# Stepwise Design of a Nanobody Against a Fromanvirus Helix-Turn-Helix DNA-Binding Domain Protein

The target is a helix-turn-helix DNA-binding domain protein from Fromanvirus. No binding was measured for this document; its structures and its outcomes alike are computed predictions.

Target sequence, numbered from 1: MKVEKDVYGGWTIEMVWGDDLQGGPVTLTVRPTDPDNPPRGGISQTVLREINFTEAASSVRTVSSLYEGWEETLRSLSESSRLTDDYLTVLSAVYSDFTSKGGKKPLEHLQEITGKSNAAVKSHLWQATRRGLLARSPGRRSGSLTAKGEGILFELKLDK

Starting nanobody sequence, numbered sequentially from 1: QVQLVESGGGLVQAGGSLRLSCAASRRTSDDVTFAWFRQAPGKEREFVAKIYWDIGRTTYGDSVKGRFTISRDNAEYLVYLQMDSLKPEDTAVYYCAAIILIREGGSRYLQNYWGQGTQVTVSS

The two are predicted to dock like this:
Amino acid sequence: MKVEKDVYGGWTIEMVWGDDLQGGPVTLTVRPTDPDNPPRGGISQTVLREINFTEAASSVRTVSSLYEGWEETLRSLSESSRLTDDYLTVLSAVYSDFTSKGGKKPLEHLQEITGKSNAAVKSHLWQATRRGLLARSPGRRSGSLTAKGEGILFELKLDK
Amino acid sequence: QVQLVESGGGLVQAGGSLRLSCAASRRTSDDVTFAWFRQAPGKEREFVAKIYWDIGRTTYGDSVKGRFTISRDNAEYLVYLQMDSLKPEDTAVYYCAAIILIREGGSRYLQNYWGQGTQVTVSS
């Protein structure tokens, strides 16, 4: 997960989390908010002291809370035989939330909610990737929604 | 109750630019996500852009990426949508929306709001 925040004195920070969202970021970048007008004196110890890692970690958890609480919606959407973008997005959100919290058997978790076979769940996650809703990192068991997928999820939350 | 009010819509020629603003009637929490949606006649509502207020993270719909920029004014509690290189297919009613995370006494809940919309018309 990537977080970007404007901070003290005309600086922007970018923090990147790995798979463990309970820990701190694994990458930190500090750059001028306006690249044409960098703050005089450059990056200082004062700028670094103003970075609030506790607040940033809380904000990451706040953003991740939008992925929570979709299991009942997923169960409802699973009752249709149609592979809608809404179904595939919510399936991918439950997958992403479960794995981001250290869940060990994500396909079993999805089968339990949807009532579908292992092969069906695998096929549906592949379809979510093909439709540009889910992104998976090579060599990792986790994934995240794309911008398209996040837009659908956000709209579904707004309408609840 | 929070009310969202969009402004800055209007008529513009193709290739032109326009900036929309969204104002909230109250600032209840900075744990808020603001978004822009649009709906053209006869089409489904389409996601345009969103910004997570506190962390500054932005995401864009594929049809507007590279042309539109969502931003915020933290001091004035305003959200903007800068629309550049406008095309006739960008013609729609543009809606501001917000999801606010409220944390009170150990409880956590969401408040969801839609604005009334502002018309954007891009002529050939």

1. The first substitution, Y52M, is made in CDR2 of the starting design. It ranks far lower, so the starting design remains the best design so far. In that design, the binder's Y52 lies against V63 and L66, two nonpolar residues on a helix of the target. Methionine is also nonpolar but has no aromatic ring. The model gives no trustworthy position for M52, so there are no new contacts to compare, and the cause of the large drop stays open.

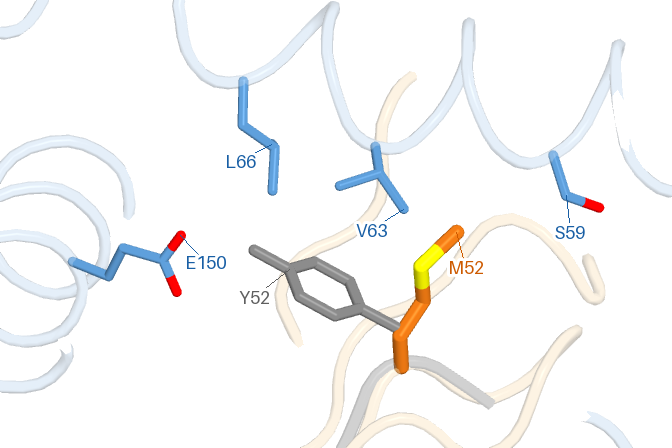
Close-up of Y52M, with the old side chain in gray, the new one in orange and the target's S59, V63, L66 and E150 in blue. Here and below, any dashes link polar atoms that lie close in one sampled model; the text goes by what most predictions agree on, which may be fewer bonds.

2. The next design carries I55T, also in CDR2. Predicted affinity decreases sharply, and the substitution is dropped. The binder's I55 touches V3, on a strand of the target, and S59, on a helix. No reliable pose is available for T55. Threonine is smaller and more polar than isoleucine, so a likely reason is that it fills this partly nonpolar site less well.

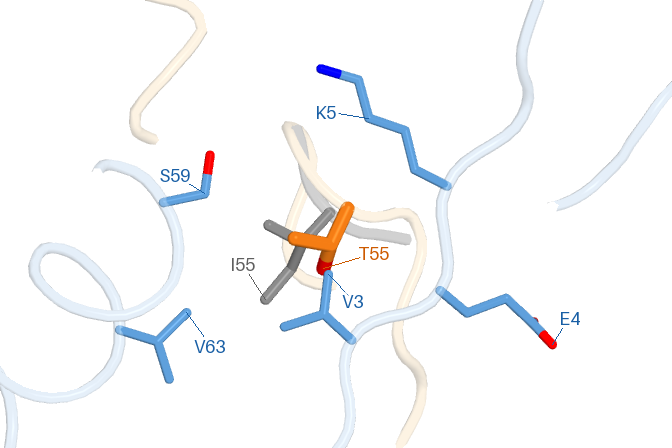
Close-up of I55T, with the target's V3, E4, K5, S59 and V63.

3. Position 52 is revisited with Y52E. This design scores above the starting design and becomes the best design so far, so E52 is carried forward. The tyrosine's contacts with V63 and L66 disappear, and E52 itself has no lasting contact with the target. The binder shifts, however. D30 in CDR1 now touches the target's M1, with one hydrogen bond between the two backbones and another from the D30 side chain to the M1 backbone. D54 loses its hydrogen bond to S59 but also moves away from the like-charged E55, while L101 leaves T62. Relief of the repulsion between D54 and E55 may contribute to the gain.

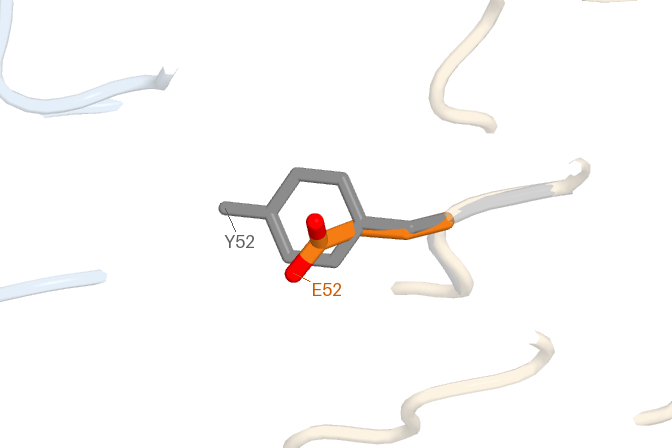
Close-up of Y52E, with the earlier binder laid onto the new pose.

4. In CDR3, the substitution R103T is inferior by the score to the best design so far and is not kept. The binder's R103 touches E4, S59 and V60 of the target. Its side chain hydrogen-bonds to the backbones of S59 and T62, its own backbone bonds to that of K5, and its positive charge sits near that of K2. T103 keeps no stable contact. The pose also shifts: D30 loses M1, while L110 gains S65. Threonine is too short to replace arginine's reach, but with the whole binder moving, the contacts do not settle whether that is the cause.

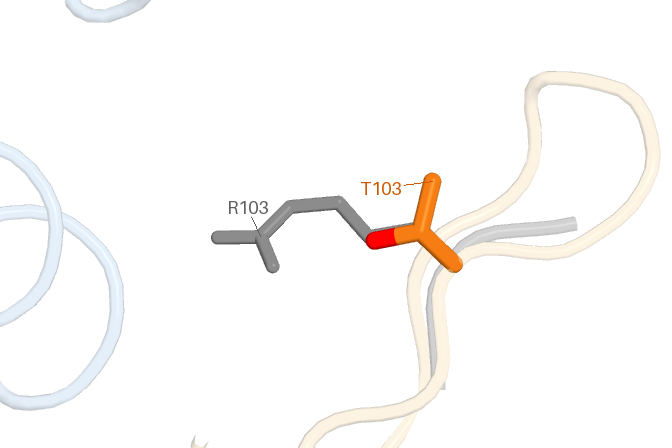
Close-up of R103T, with the earlier binder laid onto the new pose.

5. Two substitutions, T33W in CDR1 and I99G in CDR3, are made together. The pair is predicted to destabilize the complex severely, and neither is carried forward. T33 touches the target's F154, and I99 lies against F154, K157 and L158 on the same helix. The variant has no dependable pose. One change puts a bulky ring where a small side chain sat, and the other removes a nonpolar side chain altogether. Either could plausibly do the damage, and the pair cannot say which.

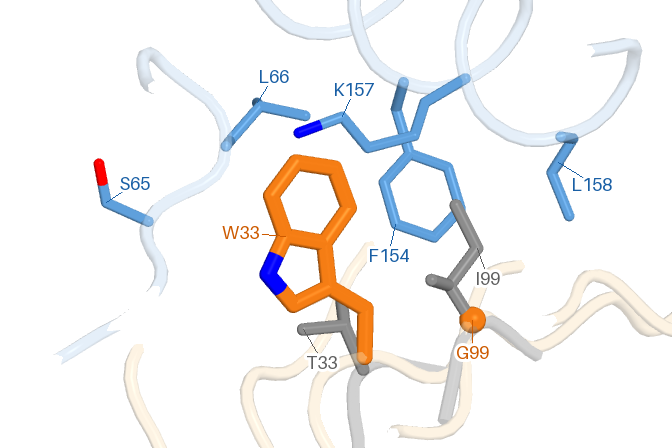
Close-up of T33W and I99G, with the target's S65, L66, F154, K157 and L158.

6. D30F replaces an acidic CDR1 residue with an aromatic one. The design ranks lower than the best design so far, which stays unchanged. D30's hydrogen bonds and contact with M1 are gone, and F30 rests against the target's V7 instead. As the pose shifts, D54 exchanges a salt bridge with K2 for one with K5, the S29 backbone hydrogen-bonds to K5, and I99 reaches L66. D31 loses its salt bridge with K2, and L101 loses S64. Gains and losses are mixed, so they give no clear reason for the lower rank.

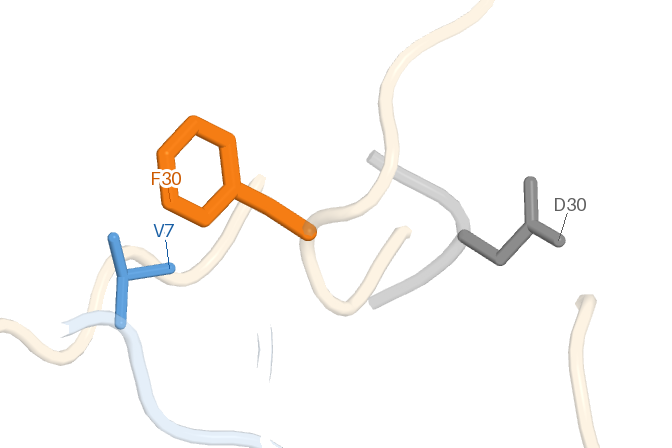
Close-up of D30F, with the earlier binder laid onto the new pose and the target's V7.

7. The next pair, A97F and I99Q, lies in CDR3. It scores far below the best design so far, and both substitutions are discarded. Before the change, A97 touches the target's L158, and I99 touches F154, K157 and L158. No confident placement exists for either new side chain. Polar glutamine is probably a poor neighbor for F154 and L158, but the added bulk of F97 could matter just as much, and the two effects are not separated here.

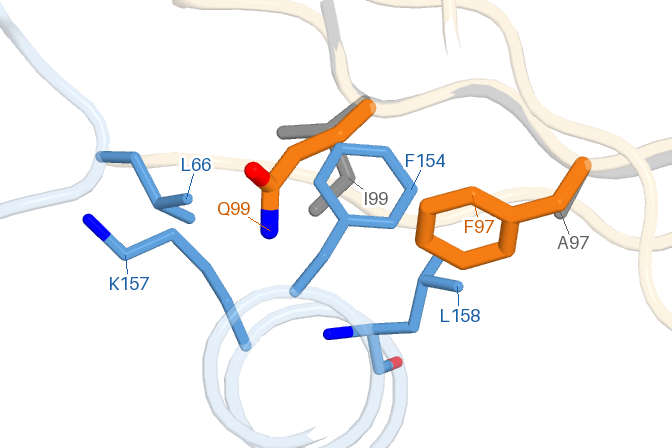
Close-up of A97F and I99Q, with the target's L66, F154, K157 and L158.

8. T59Y enlarges a CDR2 side chain, and predicted affinity decreases. T59 therefore stays. The threonine touches the target's A147 and hydrogen-bonds to E150. Tyrosine keeps both interactions and adds further contact with E150, yet the pose shifts, D30 loses M1, and E52 moves against V63 and close to the like-charged E150. A plausible reading is that the larger side chain pushes the binder out of its earlier position, at a cost its extra contact does not repay.

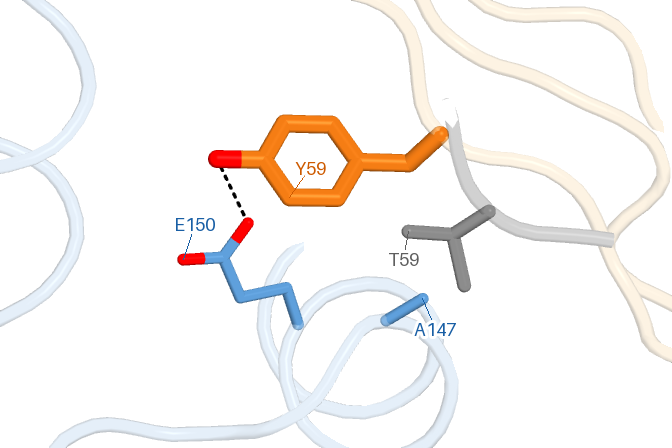
Close-up of T59Y, with the target's A147 and E150.

9. R108M, in CDR3, is predicted to destabilize the complex relative to the best design so far, so R108 is retained. The arginine touches T62 on the target, whereas M108 makes only slight contact with S59 and T62. The shifted pose also loses the interactions between D30 and M1. Methionine lacks arginine's positive charge, which may be part of the cost, although no salt bridge from R108 is seen to break.

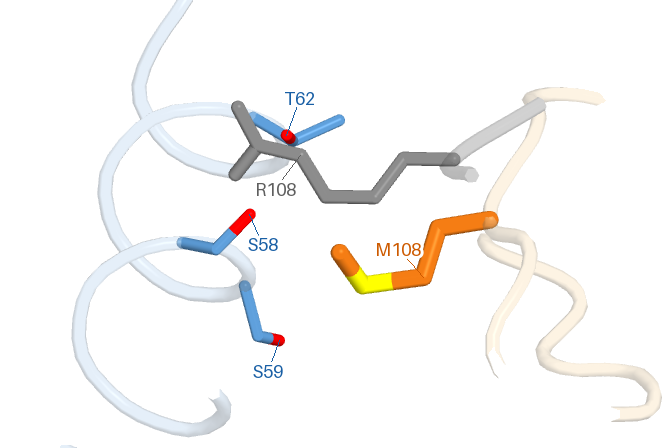
Close-up of R108M, with the earlier binder laid onto the new pose and the target's S58, S59 and T62.

10. R103L returns to position 103 in CDR3. The design is superior by the score and becomes the best design so far, now carrying E52 and L103. Arginine's many contacts are lost, and L103 only grazes the target's R61. The D30 contacts with M1 go too. In the new pose, D31 forms a salt bridge with R61 and a hydrogen bond to S58, and D54 also hydrogen-bonds to S58. T103 lost the arginine's contacts as well but brought no such replacements, so the new salt bridge may be what offsets the loss here.

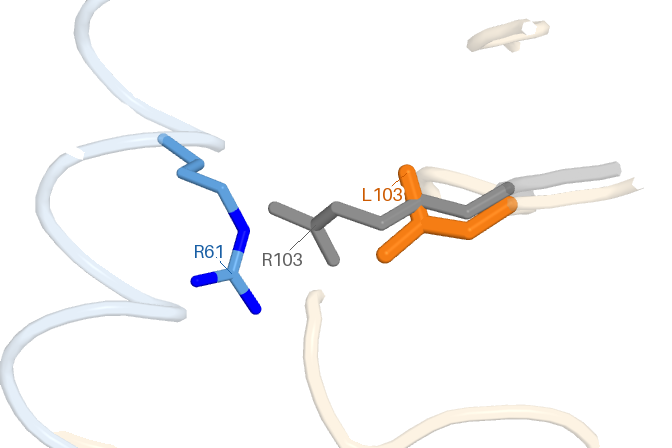
Close-up of R103L, with the earlier binder laid onto the new pose and the target's R61.

11. N112H, near the end of CDR3, ranks far lower, and the best design so far keeps its asparagine. The N112 side chain hydrogen-bonds to the backbone of the target's K157, and the residue also touches L158. H112 has no reliable pose. Histidine can also form hydrogen bonds, so the likelier difficulty is size: its ring may not fit where asparagine does.

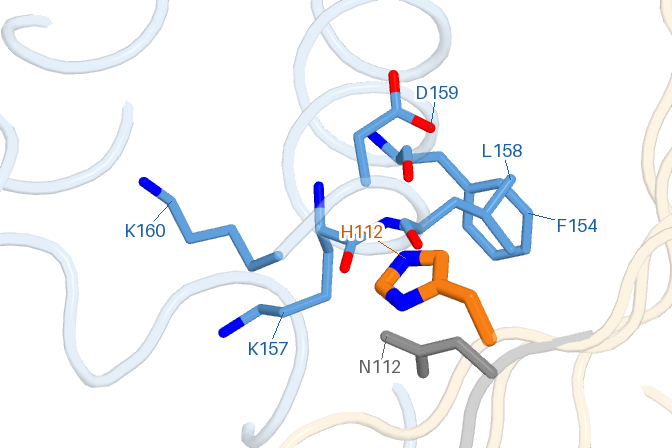
Close-up of N112H, with the target's F154, K157, L158, D159 and K160.

12. K50R in CDR2 and N112Q in CDR3 are tested together. Predicted affinity decreases greatly, and neither substitution is kept. K50 forms a salt bridge with the target's E150 and touches F154, while N112 holds K157 and L158 as before. The new pose cannot be trusted. Arginine preserves the positive charge and glutamine the amide group, so the extra size of one or both may be the problem. The pair does not show which.

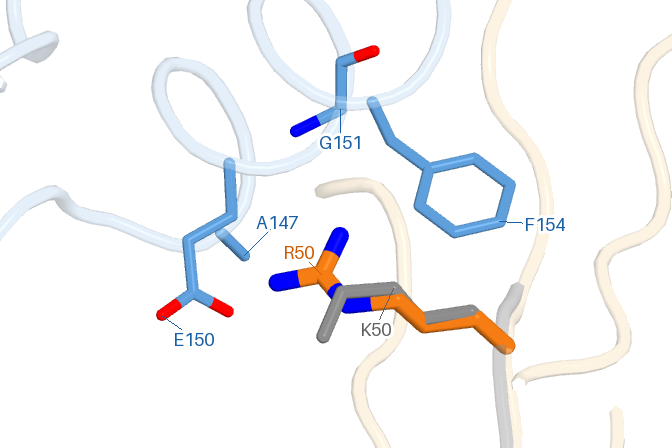
Close-up of K50R, made together with N112Q, with the target's A147, E150, G151 and F154.

13. V32S changes a CDR1 residue that has no steady contact with the target. The design scores far below the best design so far, and V32 stays. S32 makes no steady contact either, but the pose shifts, and D31 loses both S58 and R61 while D54 loses S58. The effect therefore looks indirect: small, polar serine may support the CDR1 loop less well than valine.

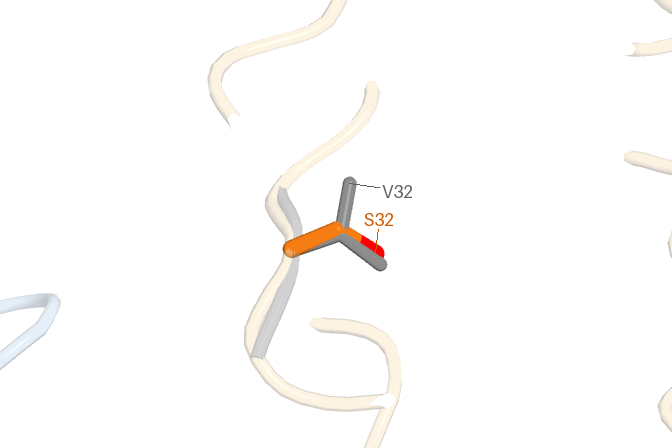
Close-up of V32S, with the earlier binder laid onto the new pose.

14. D31P in CDR1 and L103P in CDR3 are introduced together. The complex is predicted to be more stable, and this becomes the best design so far, with both prolines carried forward alongside E52. D31's salt bridge with R61 and hydrogen bond to S58 vanish, as does the slight contact of L103 with R61. Neither proline touches the target steadily. Elsewhere, V32 now meets T62, K50 hydrogen-bonds to Y67, and D54 exchanges S58 for S59, while I99 leaves L158 and L101 leaves R61. Proline is rigid and may steady either loop, but the credit cannot be divided between them.

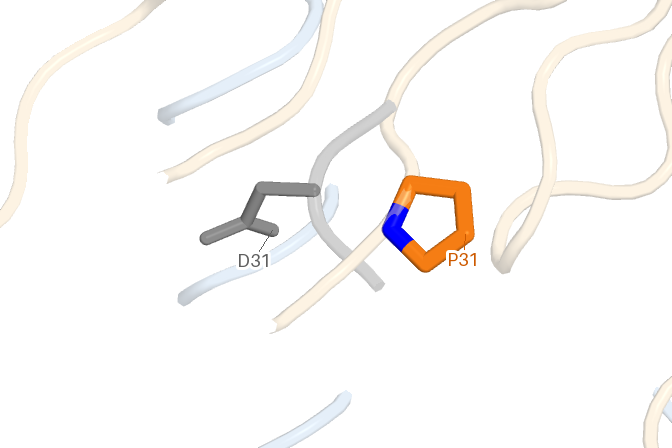
Close-up of D31P, made together with L103P, with the earlier binder laid onto the new pose.

15. N112T is the last substitution. It ranks lower than the best design so far and is not adopted. The T112 side chain hydrogen-bonds to the backbone of the target's L158 rather than that of K157, and contact with L158 persists. R57 even gains a hydrogen bond to Y67. With so much preserved, the contacts do not explain the decrease.

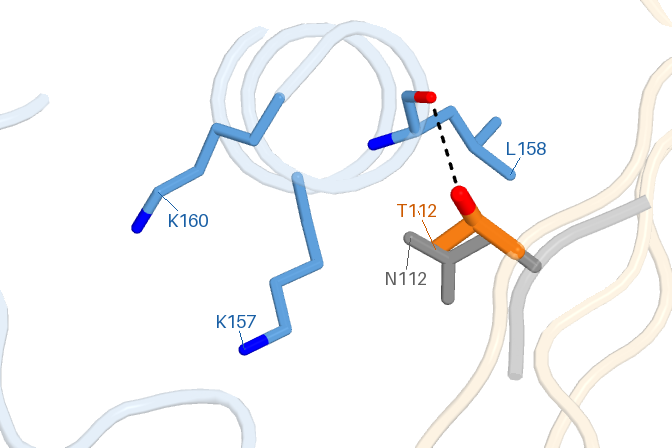
Close-up of N112T, with the target's K157, L158 and K160.

The overall best is therefore the design carrying D31P, Y52E and R103P, position 103 having passed through leucine. It ranks far above the starting design, and its interface is predicted with confidence.

Final nanobody sequence: QVQLVESGGGLVQAGGSLRLSCAASRRTSDPVTFAWFRQAPGKEREFVAKIEWDIGRTTYGDSVKGRFTISRDNAEYLVYLQMDSLKPEDTAVYYCAAIILIPEGGSRYLQNYWGQGTQVTVSS

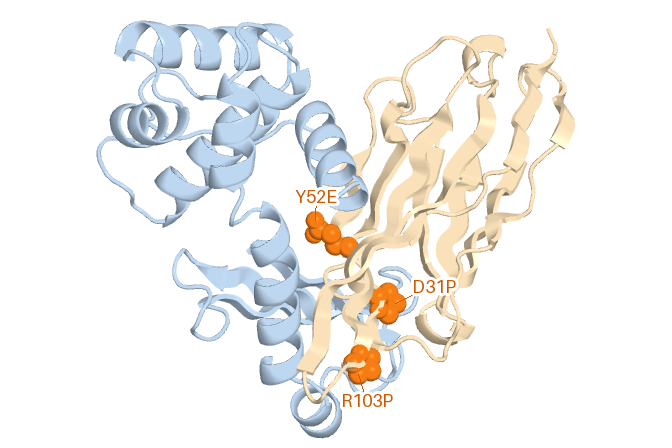
The whole final complex, with the target in pale blue, the binder in pale orange and the side chains that differ from the start shown as orange spheres.

## What this target wants from a binder

The predictions favor a largely nonpolar surface against the target helix containing F154 and L158. T33, A35, F37, A97, I99 and W114 supply it. Isoleucine looks suitable at 99, while glycine and glutamine there appear only in pairs that fail badly, so their own share is uncertain. The same doubt covers large aromatic residues at 33 and 97.

Around this surface, the target's acids call for positive charge: K50 pairs with E150, and R45 with E155 and D159. Lysine is the safer choice at 50, though arginine was tried only alongside N112Q. At 112, asparagine is favored over threonine and, by a wide margin, over histidine.

On the second helix, I55 meets S59, V60 and V63, and a nonpolar side chain is strongly preferred there to threonine. Threonine is preferred to tyrosine at 59, and arginine to methionine at 108.

Some useful positions hardly touch the target. Valine at 32 is much better than serine. At 52, glutamate outranks tyrosine, and methionine does badly. At 103, leucine outranks arginine, whereas threonine does not. Prolines at 31 and 103 help as a pair, with their separate effects unknown. Aspartate at 30 is favored over phenylalanine.

What to avoid, then, is added bulk where the fit is already close, polar replacements at nonpolar contacts, and the assumption that more contacts mean a better design. A35, F37, R45, F47 and W114 were never varied, so their importance is inferred from their contacts alone.